Side-chain substitutions in an antibody Fv modelled against a putative endonuclease

The starting design was an antibody Fv whose loops lay across a helical surface and a neighbouring strand of a putative endonuclease. All structures and binding outcomes described here were computed, and none was measured.

Target sequence: MLSHYCYILSDKNRKFLYVGYTCDIKKRMTQHKSGNGSNFTKKYFVFDLIYFEIFNSSILGRNREKQLKNWHKEWKWNLVRMSNPELKTLEI

Starting design: VH: QVQLVQSGAEVKKPGASVKVSCKAFGYTFTDYSIHWVRQAPGQGLEWVGWILLVSGTTKYAQKFQGRVTMTRDTSISTAYMELSRLRSDDTAVYYCARFGFRDHLSAFDVWGQGTMVTVSS VL: DIQMTQSPSSVSASVGDRVTIACRASQDISNYLNWYQQRPGKAPQLLIYAADKLQSGVPSRFSGSGSGTDFTLTINSLQPEDFATYYCQQNYYSPFTFGGGTKLEIK

Predicted structure:
Amino acid sequence: MLSHYCYILSDKNRKFLYVGYTCDIKKRMTQHKSGNGSNFTKKYFVFDLIYFEIFNSSILGRNREKQLKNWHKEWKWNLVRMSNPELKTLEI
Amino acid sequence: QVQLVQSGAEVKKPGASVKVSCKAFGYTFTDYSIHWVRQAPGQGLEWVGWILLVSGTTKYAQKFQGRVTMTRDTSISTAYMELSRLRSDDTAVYYCARFGFRDHLSAFDVWGQGTMVTVSS
Amino acid sequence: DIQMTQSPSSVSASVGDRVTIACRASQDISNYLNWYQQRPGKAPQLLIYAADKLQSGVPSRFSGSGSGTDFTLTINSLQPEDFATYYCQQNYYSPFTFGGGTKLEIK
């Protein structure tokens, strides 16, 4: 069964957030770190995975991505702190 | 209108399991998390864990790790907590409470009525 | 985990009194502090969120203050229905921990 990820990245200073979707989280993290992920993550060095959710369908994962992209920044921080209180970079 | 309604009281023997339900009314269930909080007779509030309703992601307090399972069924807006290998010191009222992530929702603003679980020989 | 310490553990007071309850966090939690009231035999109910904001329907005699590590709940002009147990709770980091409670009793 293919896993569908909705994820959040941050920079080393935990100032910026980036919401994304992927079905291959390891490949996607490599793309971001190499500057082939997005202009935003390249420009602001937003490469640290700090949060993710797993879904069993692309529809659910993409809908969640849309929802989180529309959230106020502080609401996203509240979500992250609930599961990752130390704001550590998560290893996959 | 907004409420959480829990299943009825349970009496169990040591070693058994209990599954408590928490049904939500009057709001979009998957916009929130559900936290489970218990209270032994005459004691304070003890956090058991949470479930994020959109994804089913869970986190449990260390003392319950390995004995508690939290699940949900989004089609009927219901969360569940199952506690296994019950002991007499698990006797408590078990509450579900919703928790949001927006500023004014970042609190346990709605609680279920509680479910008494009694564990006795 | 963030430890929440409440004091006093109990207080006796009369109708009309002013009561102050303290709550201390083991680390800086900014304003991520909530207060709950639990009447005997009932579920807890939210009183104060974000340290000092009244939940809808809560009487103005309740107020909260503080930030960082030290917080207070104040009840001005105590009423008969206020005899209950009060809990603080932090929502800065999971696990969202509670103070030990303060039981407010009629003198």

Binder residues are marked HC (heavy chain) or LC (light chain), and unmarked residues belong to the target. Numbering runs sequentially along each chain and follows no antibody scheme.

In the starting model, M82 of the target was surrounded by HC S33, HC W50, HC F99, HC F101, LC S94 and LC F96. The third HC loop reached W71, W75, N78 and L79, while the second covered R64 and the strand residues E53 and F55. The LC loops met E74, R81 and P85. Each variant was made from, and compared with, the best design up to that point, called the reference.

The first variant carried HC R102V, replacing an arginine in the third HC loop that rested against W75. It was a far poorer predicted binder, and the starting design remained the reference. No reliable pose emerged. Valine branches close to the backbone and may have distorted the loop, while lacking the reach to lie along the indole ring.

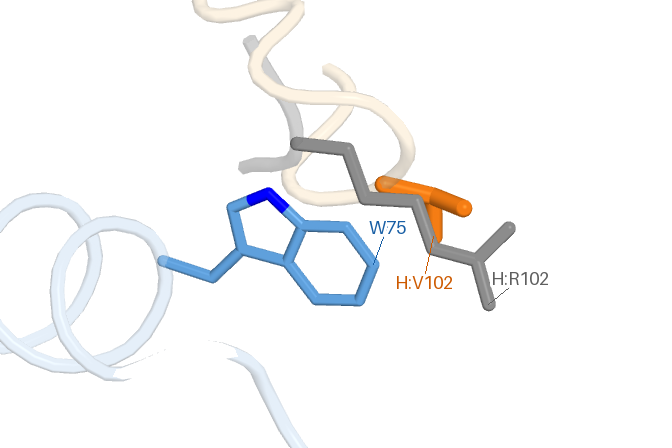
HC R102V beside W75, with the old side chain in gray, the new one in orange and the target residue in blue. These views use one predicted model apiece and draw its polar contacts as dashes; the text goes by what most predictions agree on, which may be fewer bonds.

HC R102K exchanged the same arginine, lying on W75, for lysine. Computed binding went up, and this variant became the reference. Lysine kept the contact with W75, although LC S94 no longer pressed against M82. The contacts did not explain the gain, but a slimmer, unbranched cation may have been easier to accommodate.

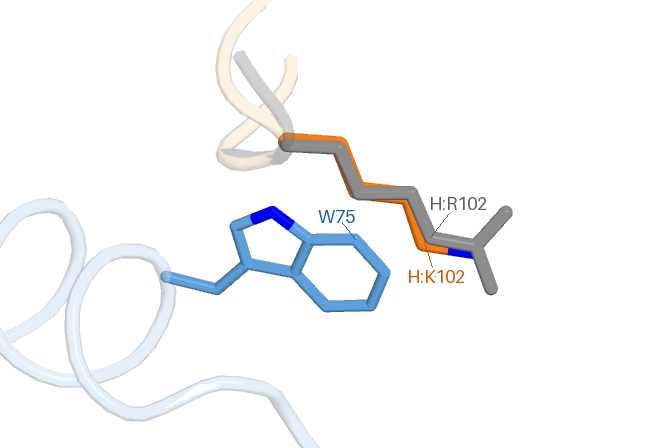
HC R102K with target residue W75.

In the second HC loop, HC L52M altered a leucine that touched E53 and L79, between the target's strand and helix. The substitution was predicted to destabilize the complex severely, so leucine stayed. The Fv could not be placed with confidence. Methionine is similarly hydrophobic but longer and more flexible, which suggests that shape mattered here.

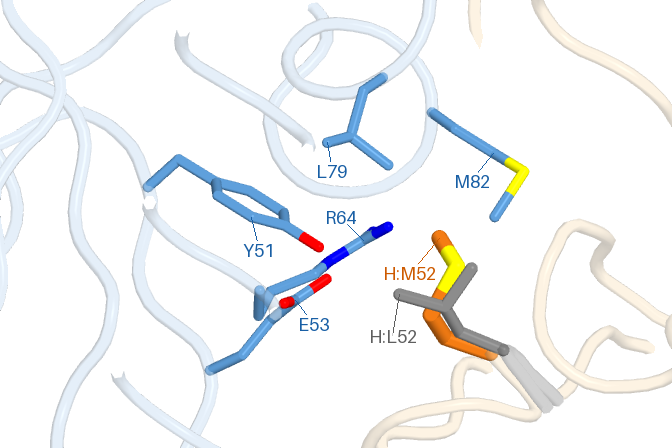
HC L52M among Y51, E53, R64, L79 and M82.

The next variant combined HC D103T/LC Y93A. The aspartate sat near the like charge of E74, and the tyrosine, in the third LC loop, lay against P85. Together the substitutions were expected to enhance affinity, and both were carried forward. HC T103 formed a hydrogen bond to E74, and LC A93 still reached P85. R81 also gained packing from LC Y32 and a hydrogen bond from the backbone of LC Y92. Relief of charge repulsion and extra room near R81 were both plausible causes, but neither substitution was tested alone.

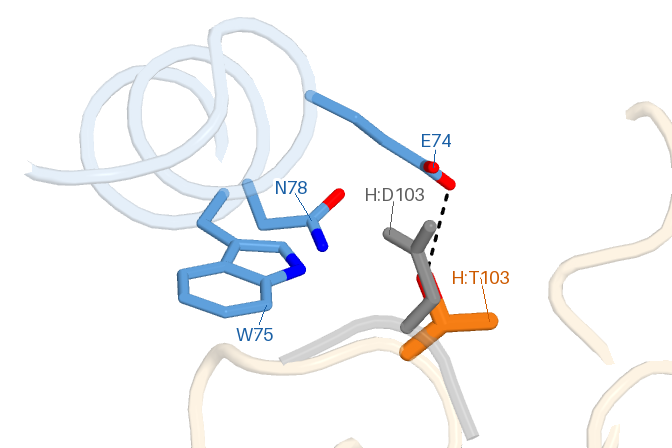
HC D103T with E74, W75 and N78.

LC F96N put a small amide in place of one of the aromatic rings touching M82. Computed binding went down, and the variant was set aside. The asparagine made no persistent contact with the target. It was probably too short and too polar to replace the surface that phenylalanine had offered the methionine.

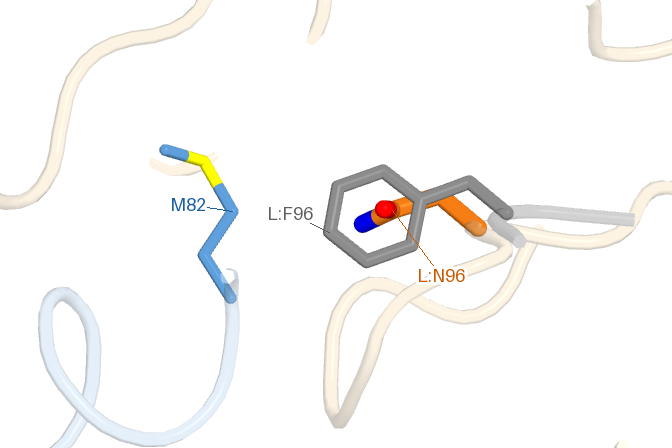
LC F96N next to M82.

In the first HC loop, HC H35F replaced a histidine that only grazed M82. This variant was a poorer predicted binder and was not kept. The phenylalanine did make contact with M82, but HC W50 lost its hydrogen bond to that residue's backbone, and R81 lost the packing from LC Y32 and the backbone bond from LC Y92. The larger ring seemed to have gained one contact by unsettling several others.

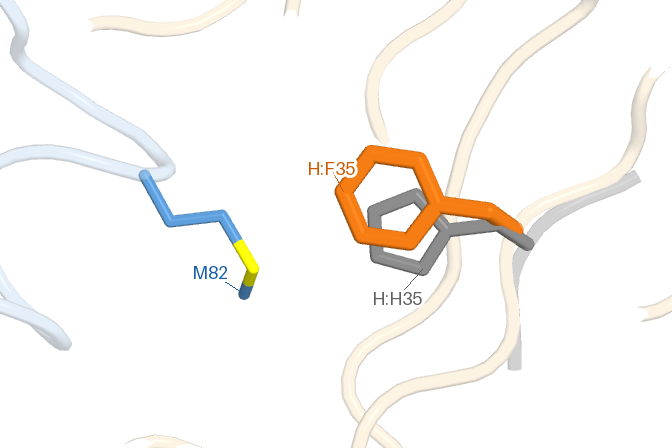
HC H35F with target residue M82.

HC T103D/S106D introduced two aspartates into the third HC loop, where the threonine had bonded to E74 and the serine had lightly touched N78. The pair was expected to reduce affinity sharply, leaving the reference unchanged. Modelling gave no dependable pose. Negative charge close to E74 was a likely cause, although the share of each aspartate was unknown.

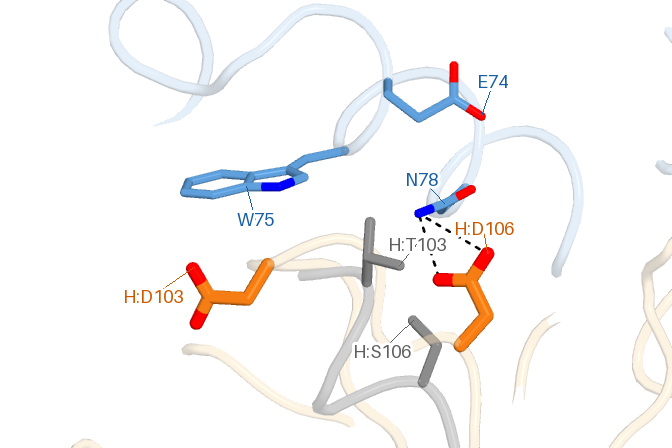
HC T103D/S106D with E74, W75 and N78.

HC F101W/LC Y32D changed an aromatic residue on each chain. The phenylalanine contacted W71, N78, L79 and M82 and bonded to N78 through its backbone, while the tyrosine lay against R81 and hydrogen-bonded to it. Computed binding fell steeply, and neither substitution was retained. No convincing arrangement of the complex was found. Tryptophan may have overfilled a closely fitted site, or aspartate, despite a charge complementary to R81, may have been a poor substitute for a long aromatic side chain.

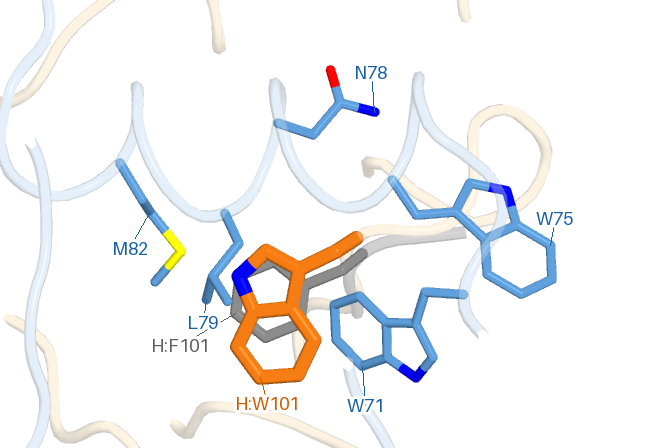
HC F101W among W71, W75, N78, L79 and M82.

HC K102G removed the lysine side chain that rested on W75. The substitution was predicted to stabilize the complex, and it joined HC T103 and LC A93 in the reference. Glycine itself scarcely reached W75, but HC T103 now lay against the indole, and LC Y32 gained hydrogen bonds to E74 and N78. In exchange, HC D31 lost its bond to Q67, HC S33 its contact with M82, and HC W50 its contact with S83. A small, flexible residue probably let its neighbours settle more closely on the helix.

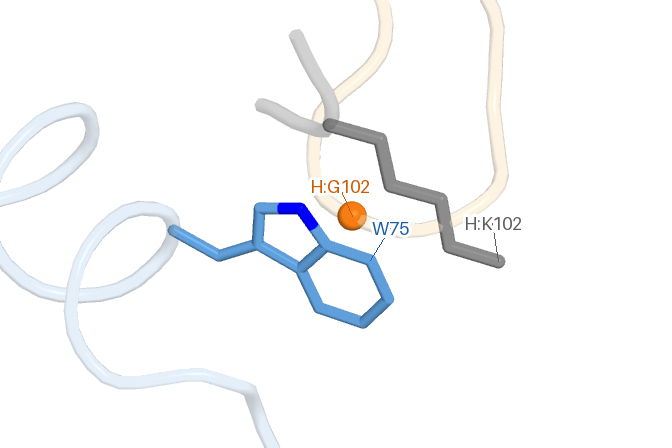
HC K102G beside W75.

HC G102F then placed an aromatic ring at that glycine, which had only brushed W75. The result was a much poorer predicted binder, so glycine was kept. The ring contacted both W71 and W75, and other HC residues gained contacts with L79, M82 and S83. However, HC T103 left W75, and LC Y32 lost both its packing and its hydrogen bond with N78. The bulky residue apparently displaced interactions worth more than those it added.

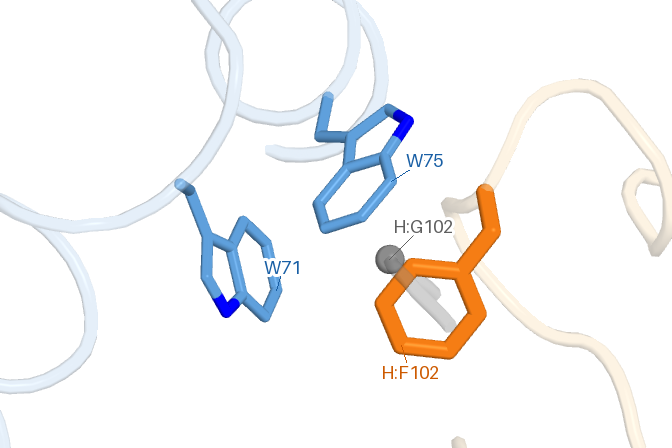
HC G102F with W71 and W75.

LC S94F replaced a serine that touched M82, hydrogen-bonded to its backbone and shared a main-chain bond with R81. A large loss of affinity was predicted, and the serine stayed. The phenylalanine lay against M82 and S83 and made a main-chain bond with M82, but the Fv shifted on the target. HC W50 lost its bond to the M82 backbone, LC Y32 its bond to E74, and LC A93 its contact with R81. There was probably no room for a ring so near the target's main chain.

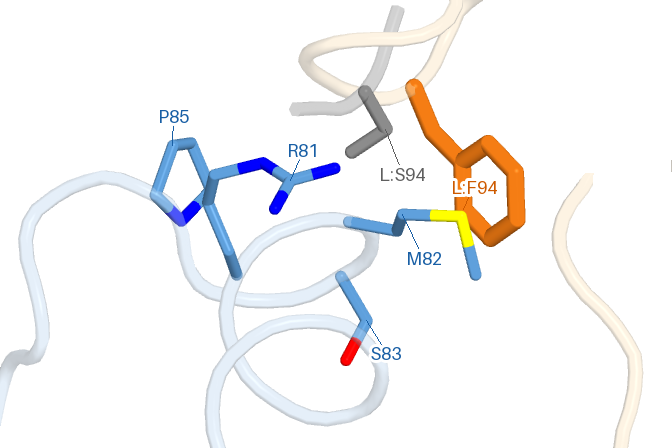
LC S94F with R81, M82, S83 and P85.

HC S55P altered the serine of the second HC loop that sat against the strand at E53 and F55. Computed binding dropped far below that of the reference, and the variant was discarded. Its pose was too uncertain to interpret. Proline restricts the backbone and removes an amide hydrogen, either of which could have disrupted this turn.

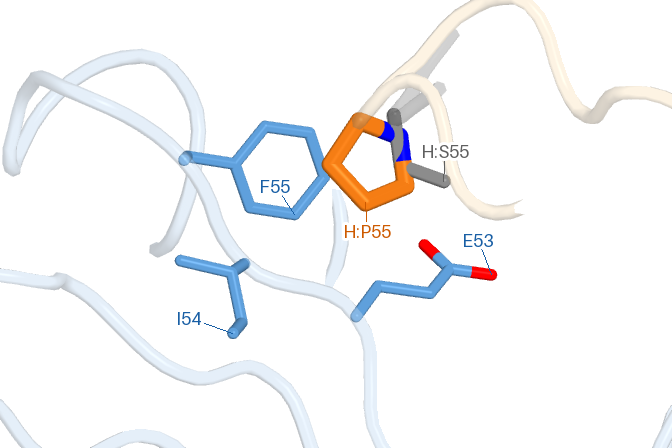
HC S55P laid onto the reference pose, with E53, I54 and F55.

LC Y92Q/F96W changed two aromatic residues of the third LC loop. The tyrosine lay against R81 and bonded to it through its backbone, and the phenylalanine touched M82. The combination was predicted to destabilize the complex greatly and was not adopted. No trustworthy pose was obtained. Loss of the ring beside R81 or crowding beside M82 could have been responsible, and the two could not be separated.

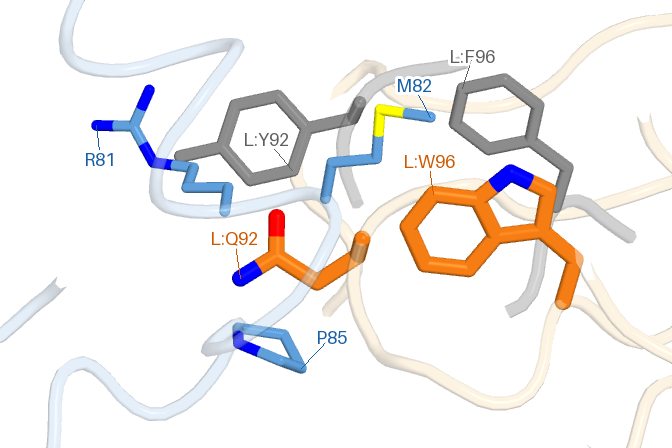
LC Y92Q/F96W with R81, M82 and P85.

HC S55T added a methyl group to the serine facing E53 and F55. It was expected to reduce affinity markedly, and the reference stood. The model again failed to settle on a pose. Because threonine keeps the hydroxyl, this result and the proline result together suggested a tight limit on space or backbone geometry.

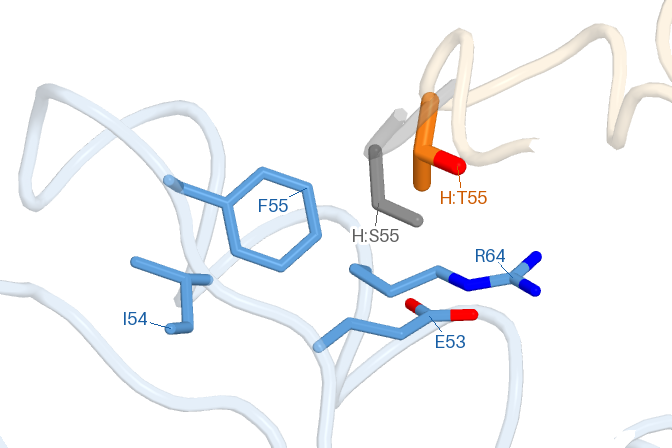
HC S55T with E53, I54, F55 and R64.

HC H35V put a smaller aliphatic residue in place of the histidine at the fringe of the M82 site. This was a far poorer predicted binder, and histidine was retained. Valine had no lasting contact with the target, and HC T103 lost W75, although HC W50, HC L52 and HC F99 gained contacts with S83, L79 and M82, respectively. Since phenylalanine had also fared poorly, the histidine may have supported the surrounding loops through its particular shape and polarity.

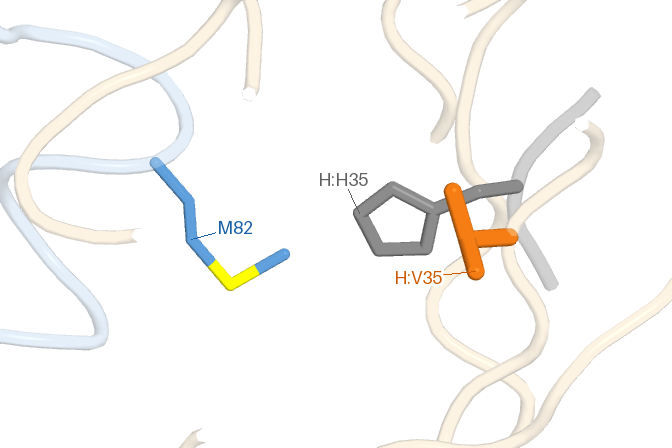
HC H35V near M82.

LC A93D introduced a carboxylate where alanine touched R81. Computed binding went down sharply, so alanine remained. With no reliable pose, there was no evidence of a salt bridge to the arginine. Partly burying a charge is costly unless its partner is well aligned, which may have been the difficulty here.

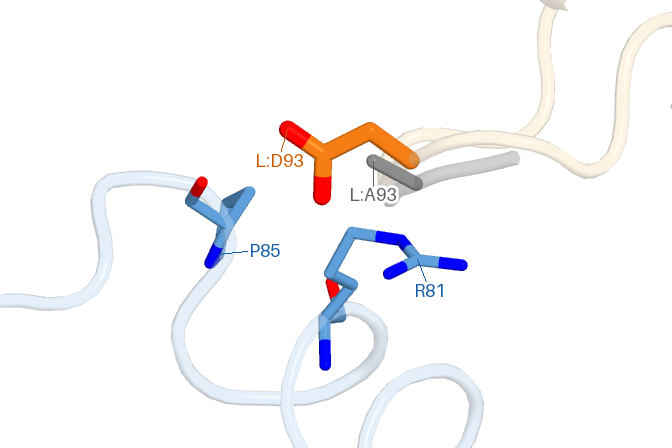
LC A93D laid onto the reference pose, with R81 and P85.

HC G102R/LC S94P restored arginine at the glycine that skimmed W75 and replaced the serine that hydrogen-bonded to the backbones of R81 and M82. The pair was predicted to destabilize the complex strongly and was not carried forward. Arginine lay on W75 again, while HC T103 lost that contact and LC Y32 lost its hold on N78, as had happened with HC G102F. Proline still touched M82 but, lacking both a hydroxyl and an amide hydrogen, made neither of the serine's bonds. Either substitution could have contributed.

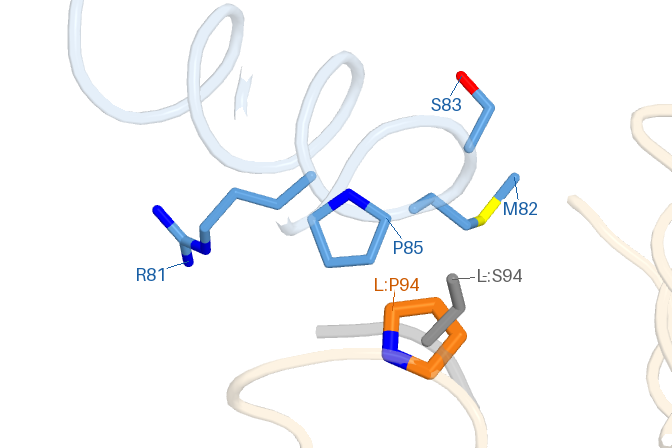
LC S94P with R81, M82, S83 and P85.

The best design of the series therefore differed from the start by HC R102G/D103T and LC Y93A. It was a far better predicted binder than the starting design, and its interface was modelled with confidence.

Final design: VH: QVQLVQSGAEVKKPGASVKVSCKAFGYTFTDYSIHWVRQAPGQGLEWVGWILLVSGTTKYAQKFQGRVTMTRDTSISTAYMELSRLRSDDTAVYYCARFGFGTHLSAFDVWGQGTMVTVSS VL: DIQMTQSPSSVSASVGDRVTIACRASQDISNYLNWYQQRPGKAPQLLIYAADKLQSGVPSRFSGSGSGTDFTLTINSLQPEDFATYYCQQNYASPFTFGGGTKLEIK

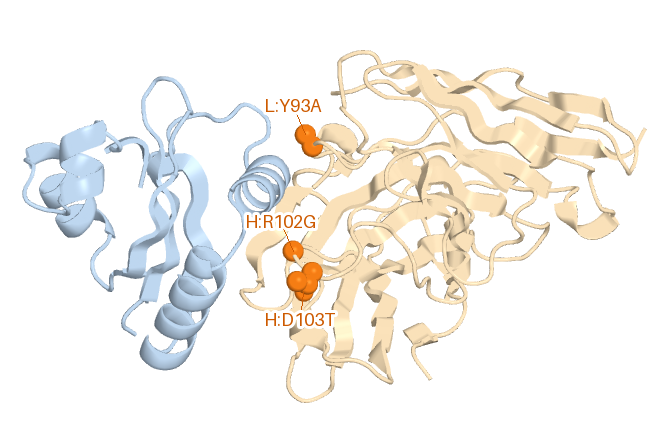
The whole final complex, with the target in pale blue, the binder in pale orange and the side chains that differ from the start as orange spheres.

The predictions favored a binder that enclosed M82 with the aromatic rings of HC W50, HC F101 and LC F96, with HC F101 also spanning W71, N78 and L79. Hydrogen bonds surrounded this core, running from LC Y32 to E74 and N78, from the LC Y92 backbone to R81, and from a small serine at LC 94 to the target's main chain. Near E74 and W75, the preferred loop had glycine at HC 102 and a neutral threonine at HC 103, while alanine sufficed at LC 93 beside R81. The strand was best met by leucine at HC 52 and serine at HC 55, and histidine was preferred at HC 35 despite little direct contact.

The predictions disfavored variants with aspartate near E74 or at LC 93, valine or phenylalanine at HC 102, a short polar residue at LC 96, larger rings around M82, or proline at HC 55 or LC 94, although some of these were seen only in pairs. Even conservative substitutions at HC 52 and HC 55 were poorly tolerated. Across the series, a side chain's own new contacts were a weak guide to computed binding when they came at the expense of its neighbours' hydrogen bonds.